Nanobody mutations against yeast free methionine-R-sulfoxide reductase

The starting design is a nanobody (VHH) modelled against a mostly helical patch of free methionine-R-sulfoxide reductase from Saccharomyces cerevisiae.

Target sequence: MGSSTGFHHADHVNYSSNLNKEEILEQLLLSYEGLSDGQVNWVCNLSNASSLIWHAYKSLAVDINWAGFYVTQASEENTLILGPFQGKVACQMIQFGKGVCGTAASTKETQIVPDVNKYPGHIACDGETKSEIVVPIISNDGKTLGVIDIDCLDYEGFDHVDKEFLEKLAKLINKSCVFK

Starting design: QVQLQESGGGLVQPGGSLRLSCAASGFTVGDKLMSWVRQAPGEGREWVSYISRYVDLAYYADSVKGRFTIARDNVKNTLYLLMDSLKSDDTAVYYCARLTRGGVITPGSPEFYVWGQGTQVTVSS

Predicted structure:
Amino acid sequence: MGSSTGFHHADHVNYSSNLNKEEILEQLLLSYEGLSDGQVNWVCNLSNASSLIWHAYKSLAVDINWAGFYVTQASEENTLILGPFQGKVACQMIQFGKGVCGTAASTKETQIVPDVNKYPGHIACDGETKSEIVVPIISNDGKTLGVIDIDCLDYEGFDHVDKEFLEKLAKLINKSCVFK
Amino acid sequence: QVQLQESGGGLVQPGGSLRLSCAASGFTVGDKLMSWVRQAPGEGREWVSYISRYVDLAYYADSVKGRFTIARDNVKNTLYLLMDSLKSDDTAVYYCARLTRGGVITPGSPEFYVWGQGTQVTVSS
């Protein structure tokens, strides 16, 4: 019986080397949707999402050093707290309006930062980061639930293709997770 | 009990069009990631298209992109595959499939799907 060596959950992050960027990011979205079906716990879903993001960008040969989430703290409306992530330890709390993550949270607009050294008020949780994308996760009633944050060791690591797909992921997260 | 029943197949000339339907029971098609898969005679199953349950995101295999459209009607609880510009290579049994909990779209993971019985499409000159 050869089926005992069958598919494992870790195989969800095995992306084919033949896929282009749009195809890999589409597979990321569909993998998240399948994994989050019937699961509303945000810790579970965002832990899987951070792993999916990490492995998707590694398969694209984008030299990311951090991929994960900050979530709006329930006890403090204008504070982000560190959520699930891949990479080195990071800042634990970020105020709305401060840094790239805080600006995405307060403006509710995606922040594409081609060079963090040219971004006013950048908060350097890792001094090696050169570029960053932060995408806000917005509830149906317009509140910031959190942010998707991805850091890269190269300049200009992210563009409008990344924005498009990560904004779709943010919408899937809003519809699949209960943050309360 | 979860069931999927495909219909709408038939014989069509190259360049023709068909609309396949998949009637679902035991669940709502809008609540699940749904897909179409086809199998040509003597071949393995090929993923054709799938549609997200939440956002307006659909994926199409390169072989059908621009010619096929996946859609759903939550009132009728039915998934559709609209096929235009059919080619002889599109001849296959077409299956409707629903992704199960905890699964992901991959060609090697049929155990993560609930399948219908299929409908035959034959494109013949």
């Amino acid at each position: 019986m050869g089926s005992s060596t069958g598919f494992h959950h870790a195989d969800h992050v095995n992306y084919s080397s033949n896929l282009n960027k749009e195809e890999i990011l589409e597979q990321l979205l569909l993998s998240y949707e399948g994994l989050s079906d019937g699961q509303v716990n945000w810790v579970c879903n965002l832990s899987n999402a951070s792993s999916l993001i990490w492995h998707a960008y590694k398969s694209l040969a984008v030299d990311i050093n951090w991929a994960g989430f900050y979530v709006t703290q329930a006890s403090e409306e204008n504070t982000l707290i560190l959520g699930p992530f891949q990479g080195k330890v990071a800042c634990q709390m970020i105020q709305f309006g401060k840094g790239v993550c805080g600006t995405a949270a307060s403006t509710k607009e995606t922040q594409i930062v081609p060079d963090v050294n040219k971004y006013p008020g950048h908060i350097a949780c890792d001094g090696e980061t050169k570029s960053e994308i932060v995408v806000p996760i917005i509830s149906n009633d317009g509140k910031t639930l959190g942010v998707i944050d991805i850091d890269c060791l190269d300049y200009e690591g992210f563009d409008h293709v990344d924005k498009e797909f990560l904004e779709k992921l943010a919408k899937l997260i809003n519809k699949s997770c209960v943050f309360k | 009990q979860v069931q999927l029943q495909e219909s709408g197949g038939g014989l069509v000339q190259p360049g023709g069009s068909l609309r396949l339907s998949c009637a679902a029971s035991g669940f709502t098609v809008g609540d699940k990631l749904m897909s179409w898969v086809r199998q040509a005679p003597g071949e393995g199953r090929e993923w054709v298209s799938y549609i997200s349950r939440y956002v307006d995101l659909a994926y199409y295999a390169d072989s059908v992109k621009g010619r096929f459209t996946i859609a759903r009607d939550n009132v009728k609880n039915t998934l559709y595959l609209l096929m235009d510009s059919l080619k002889s290579d599109d001849t296959a049994v077409y299956y409707c499939a629903r992704l199960t909990r905890g699964g992901v779209i991959t060609p090697g993971s049929p155990e993560f799907y609930v399948w219908g019985q299929g409908t035959q499409v034959t494109v013949s000159s």

Residues are numbered sequentially along each chain, without an antibody numbering scheme. All structures and binding outcomes here are computed predictions rather than measurements.

Binder L33, Y50 and I105 gather around target L30. In CDR2, binder S52 and R53 hydrogen-bond to target E33, while binder Y54 and V55 lean on target L172. Binder K32 in CDR1 forms a salt bridge with target D37, and binder G102 in CDR3 makes a main-chain hydrogen bond with target G34. Each mutant is made from the running best, initially this design, and compared with it.

1. R53->K changes a CDR2 arginine that lies against target E33 and D37, holding E33 through hydrogen bonds and a salt bridge. The mutation is predicted to be tolerated, and the running best stays as it is. The mutant cannot be placed reliably on the target, so its contacts offer no explanation, though lysine does preserve the positive charge.

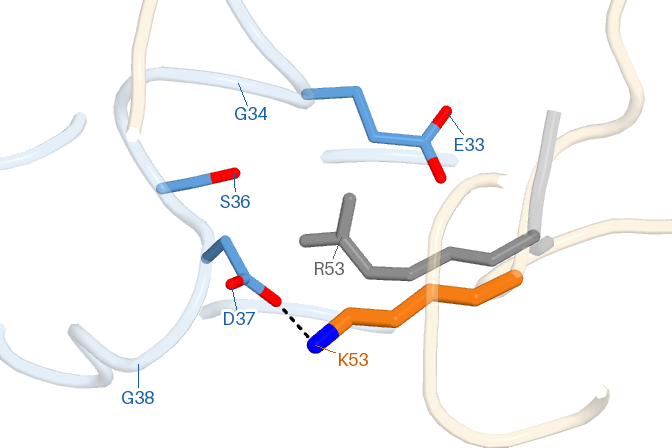
R53->K near target E33, S36 and D37, with the old side chain in gray, the new one in orange and target residues in blue. These views use one predicted model apiece and draw its polar contacts as dashes; only those that persist from model to model count as bonds in the text.

2. L57->G removes a CDR2 side chain that rests on target L29. The mutant comes out about level in the prediction and is not kept. Its pose is uncertain, but the outcome suggests that this leucine contributes little here.

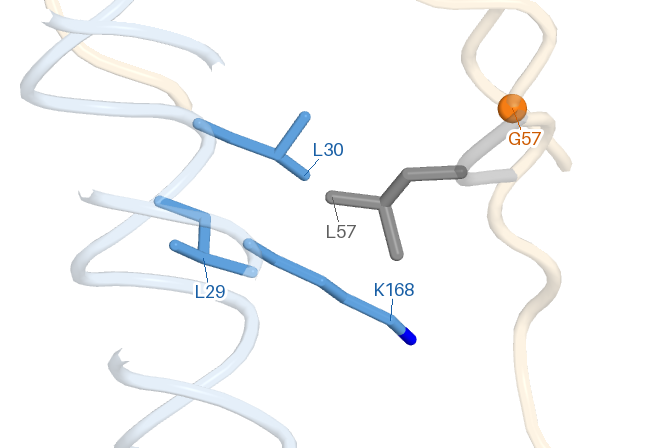
L57->G with target L29, L30 and K168.

3. F112->N replaces a CDR3 phenylalanine that has no consistent contact with the target. This mutant comes out ahead in the prediction and becomes the running best. The asparagine has no lasting partner either, so contacts do not explain the gain. An effect on the loop's own shape is one possibility.

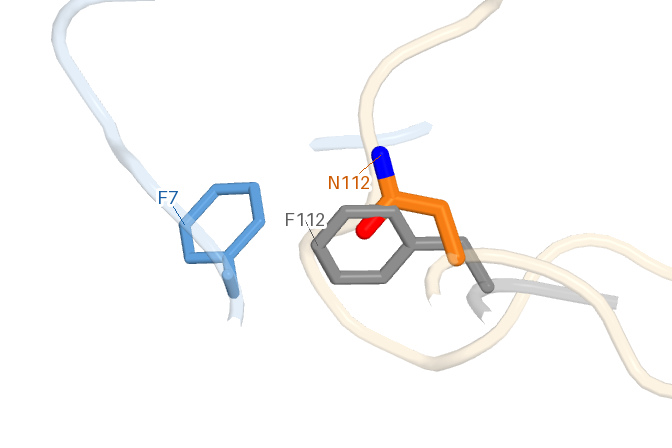
F112->N, shown with target F7.

4. V104->F and T106->L enlarge two CDR3 residues, of which the valine touches target H12 and the threonine has no regular partner. The pair is predicted to be tolerated, without enough benefit to be carried forward. In a shifted pose, the phenylalanine lies along target F7, H8 and H9, and the leucine also meets F7. Other contacts appear, but binder R53 loses a salt bridge to target D37, so gains and losses may cancel.

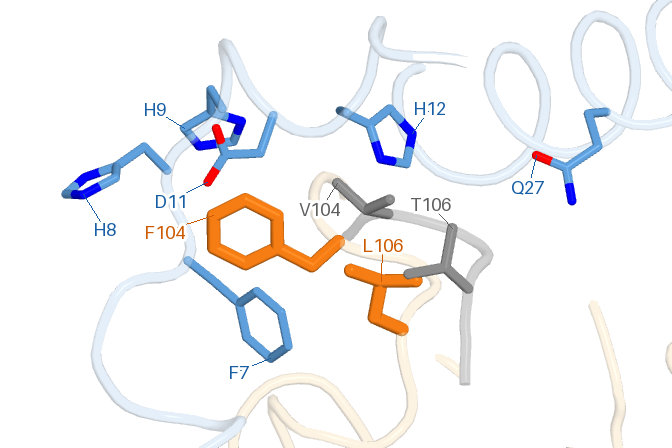
V104->F and T106->L with target F7, H8, H9 and H12.

5. G103->Q adds a side chain to a CDR3 glycine that only grazes target G34 and L35. The mutant probably comes out behind in the prediction, and glycine stays. No dependable pose emerges. The loop may need glycine's small size or backbone freedom next to binder G102, which bonds to the target's main chain.

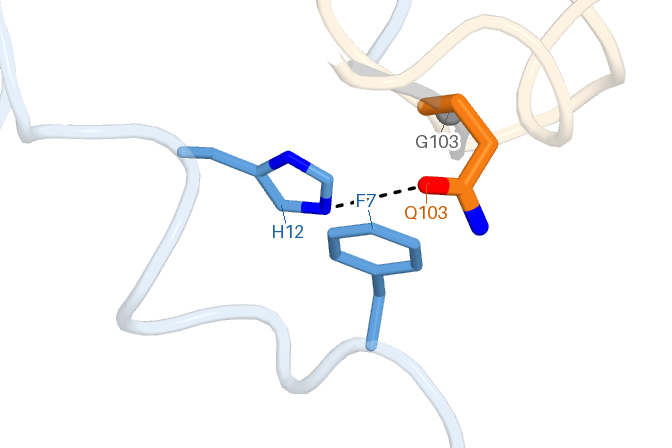
G103->Q with target F7 and H12.

6. V104->T puts a polar residue of similar shape in place of the CDR3 valine touching target H12. The prediction is essentially unchanged, and valine is retained. As the pose adjusts, threonine contacts target F7 and makes a backbone hydrogen bond with target D11. Together with mutant 4, this suggests a position that accepts varied side chains.

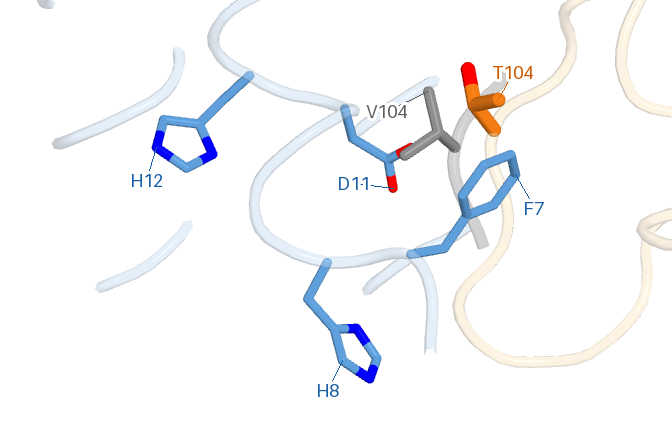
V104->T with target F7, D11 and H12.

7. Y59->H alters a CDR2 tyrosine lying across target E26, L29 and L30. The mutation is predicted to be severely damaging and is dropped. Without a trustworthy pose, the new contacts are unknown. A reasonable inference is that the smaller, more polar histidine covers this partly hydrophobic helix surface poorly.

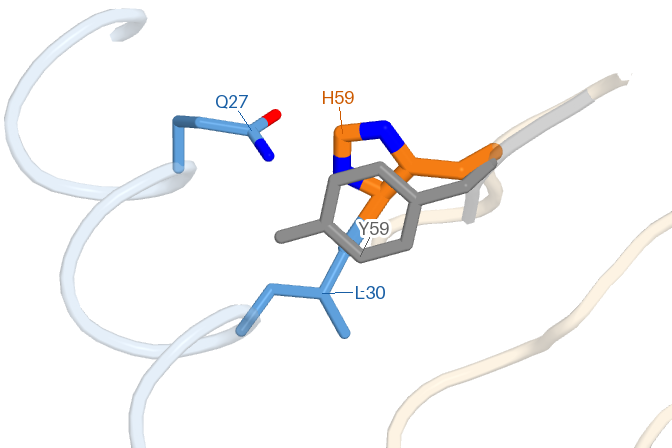
Y59->H with target Q27 and L30, the old binder overlaid on the new pose.

8. R53->K returns, now in the binder carrying N112, where the arginine forms salt bridges with target E33 and D37 and a backbone hydrogen bond with E33. It is again predicted to be tolerated and is not adopted. The binder shifts, with lysine preserving the backbone bond and the bridge to target D37. Either long, positive side chain seems to suit this acidic patch.

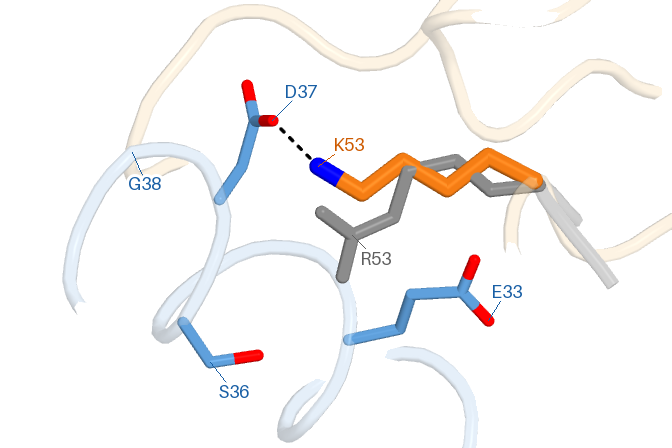
R53->K with target E33, S36, D37 and G38.

9. Y54->L changes a CDR2 tyrosine resting on target L172 and K175, while Y113->F changes a CDR3 tyrosine with no persistent target contact. Together they are predicted to be advantageous, and both enter the running best. Leucine keeps the old partners and adds target E33 and S176, whereas phenylalanine still finds none. In the altered pose, binder R53 gains a hydrogen bond to the backbone of target S36 and loses its salt bridge to target E33. The branched leucine may fit better between the two target helices, but neither mutation is tested alone.

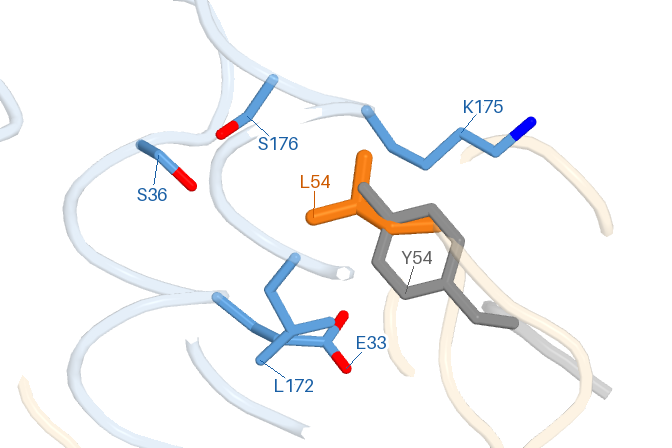
Y54->L with target E33, L172, K175 and S176.

10. I105->V shortens a CDR3 isoleucine that sits against target L30 and makes backbone hydrogen bonds with target Q27 and S31. The prediction puts this mutant ahead, making it the running best. Valine retains the contacts with target L30 and S31, though not the bond to Q27, and binder V104 now settles against target S31. Trimming one carbon may let the loop seat more comfortably while preserving its hydrophobic contact.

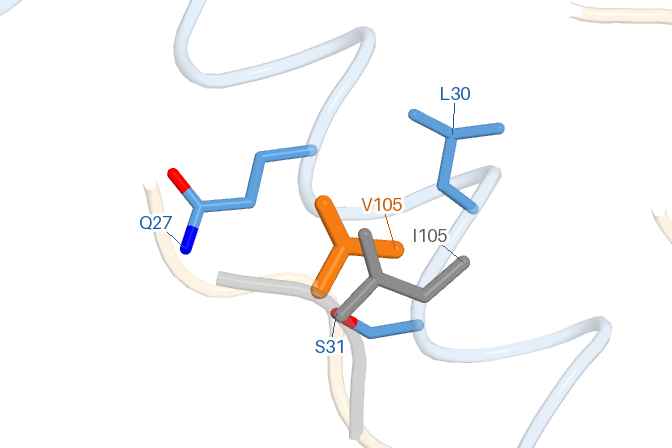
I105->V with target Q27, L30 and S31.

11. D31->N neutralizes a CDR1 aspartate that brushes target D37, and V105->G removes the side chain of the valine engaging target L30 and S31. The mutant comes out far behind in the prediction and is discarded. Asparagine remains marginal, while glycine loses both of valine's contacts. The binder moves, bringing its framework residues G44 and R45 to the target's N-terminal segment. Loss of the valine's hydrophobic anchor is the likelier cause, although the two mutations are not separated.

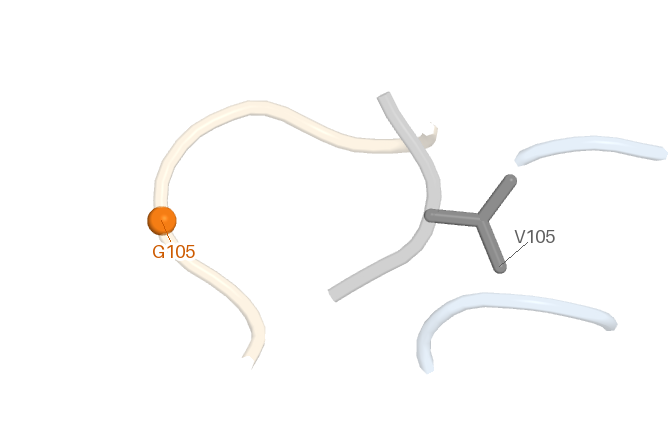
V105->G, with the old binder overlaid on the new pose and no target residue near enough to draw.

12. R101->S replaces a CDR3 arginine lying against target D37, and G103->Q replaces the glycine that skims target S31, G34 and L35. This combination is predicted to be probably damaging, so neither is kept. Serine hydrogen-bonds to target D37 and glutamine makes a main-chain bond with target L35, while binder L57 loses contact with target K168. The added bonds do not explain the outcome. Since mutant 5 points the same way, suspicion falls on replacing the glycine.

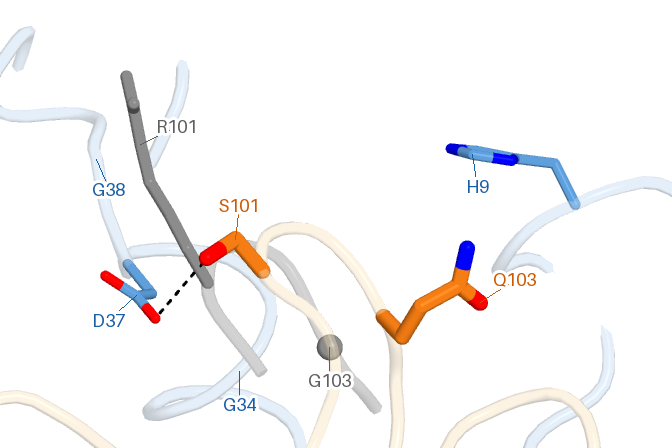
R101->S and G103->Q with target H9, G34, D37 and G38.

13. L54->T puts a smaller, polar residue where the CDR2 leucine touches target E33, L172, K175 and S176. In the prediction it falls far behind, and leucine stays. Threonine reaches only target K175, and the displaced binder loses the contacts of its L33 and Y50 with target L30. Both tyrosine and leucine reach target L172, so this position probably needs more length and nonpolar surface than threonine offers.

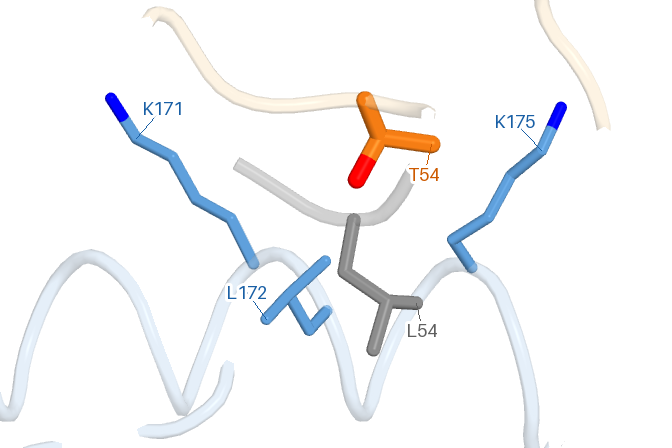
L54->T with target K171, L172 and K175, the old binder overlaid on the new pose.

14. R101->S is paired with T106->I, changing the CDR3 arginine against target D37 and a threonine in faint contact with target Q27. The pair is predicted to be tolerated, leaving the running best unchanged. Serine again hydrogen-bonds to target D37, and isoleucine reaches target F7 and H12. As in mutants 4 and 6, new contacts with the target's N-terminal segment bring no evident net benefit.

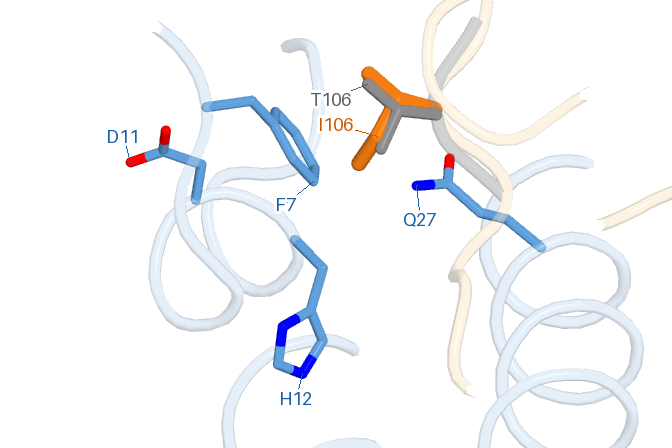
T106->I with target F7, D11, H12 and Q27.

The overall best is mutant 10, carrying Y54->L, I105->V, F112->N and Y113->F. It comes out far ahead of the starting design in the prediction, with moderate confidence in its modelled interface.

Final design: QVQLQESGGGLVQPGGSLRLSCAASGFTVGDKLMSWVRQAPGEGREWVSYISRLVDLAYYADSVKGRFTIARDNVKNTLYLLMDSLKSDDTAVYYCARLTRGGVVTPGSPENFVWGQGTQVTVSS

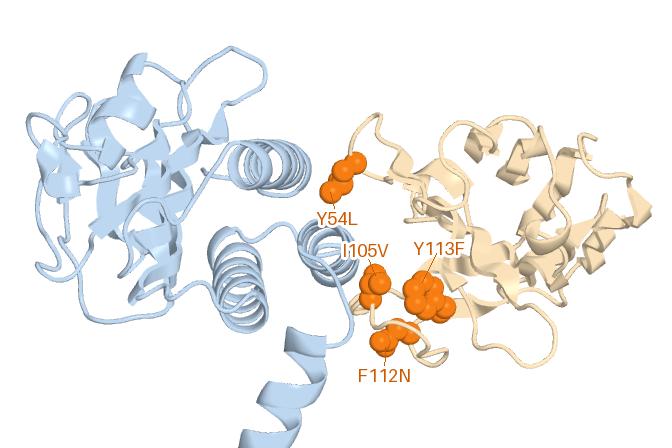
The whole final complex, with the target in pale blue, the binder in pale orange and side chains that differ from the start as orange spheres.

The predictions favor a binder that covers the target's helices with nonpolar side chains and meets its acidic residues with positive or hydrogen-bonding groups. Binder L33, Y50 and V105 cover target L30, with valine preferred to isoleucine at 105. Binder position 54 favors a sizeable hydrophobic residue such as leucine against target L172, and position 59 favors tyrosine over histidine beside target E26. Target E33 and D37 are met by binder K32, S52 and either arginine or lysine at 53, while binder G102 bonds to the backbone of target G34. Asparagine is favored over phenylalanine at binder position 112, for reasons the contacts do not reveal.

On the binder, the predictions argue against threonine at 54 and histidine at 59, and less certainly against glycine at 105 and glutamine at 103. Positions 104 and 106 appear permissive, but using them to reach the target's N-terminal segment brings no predicted advantage.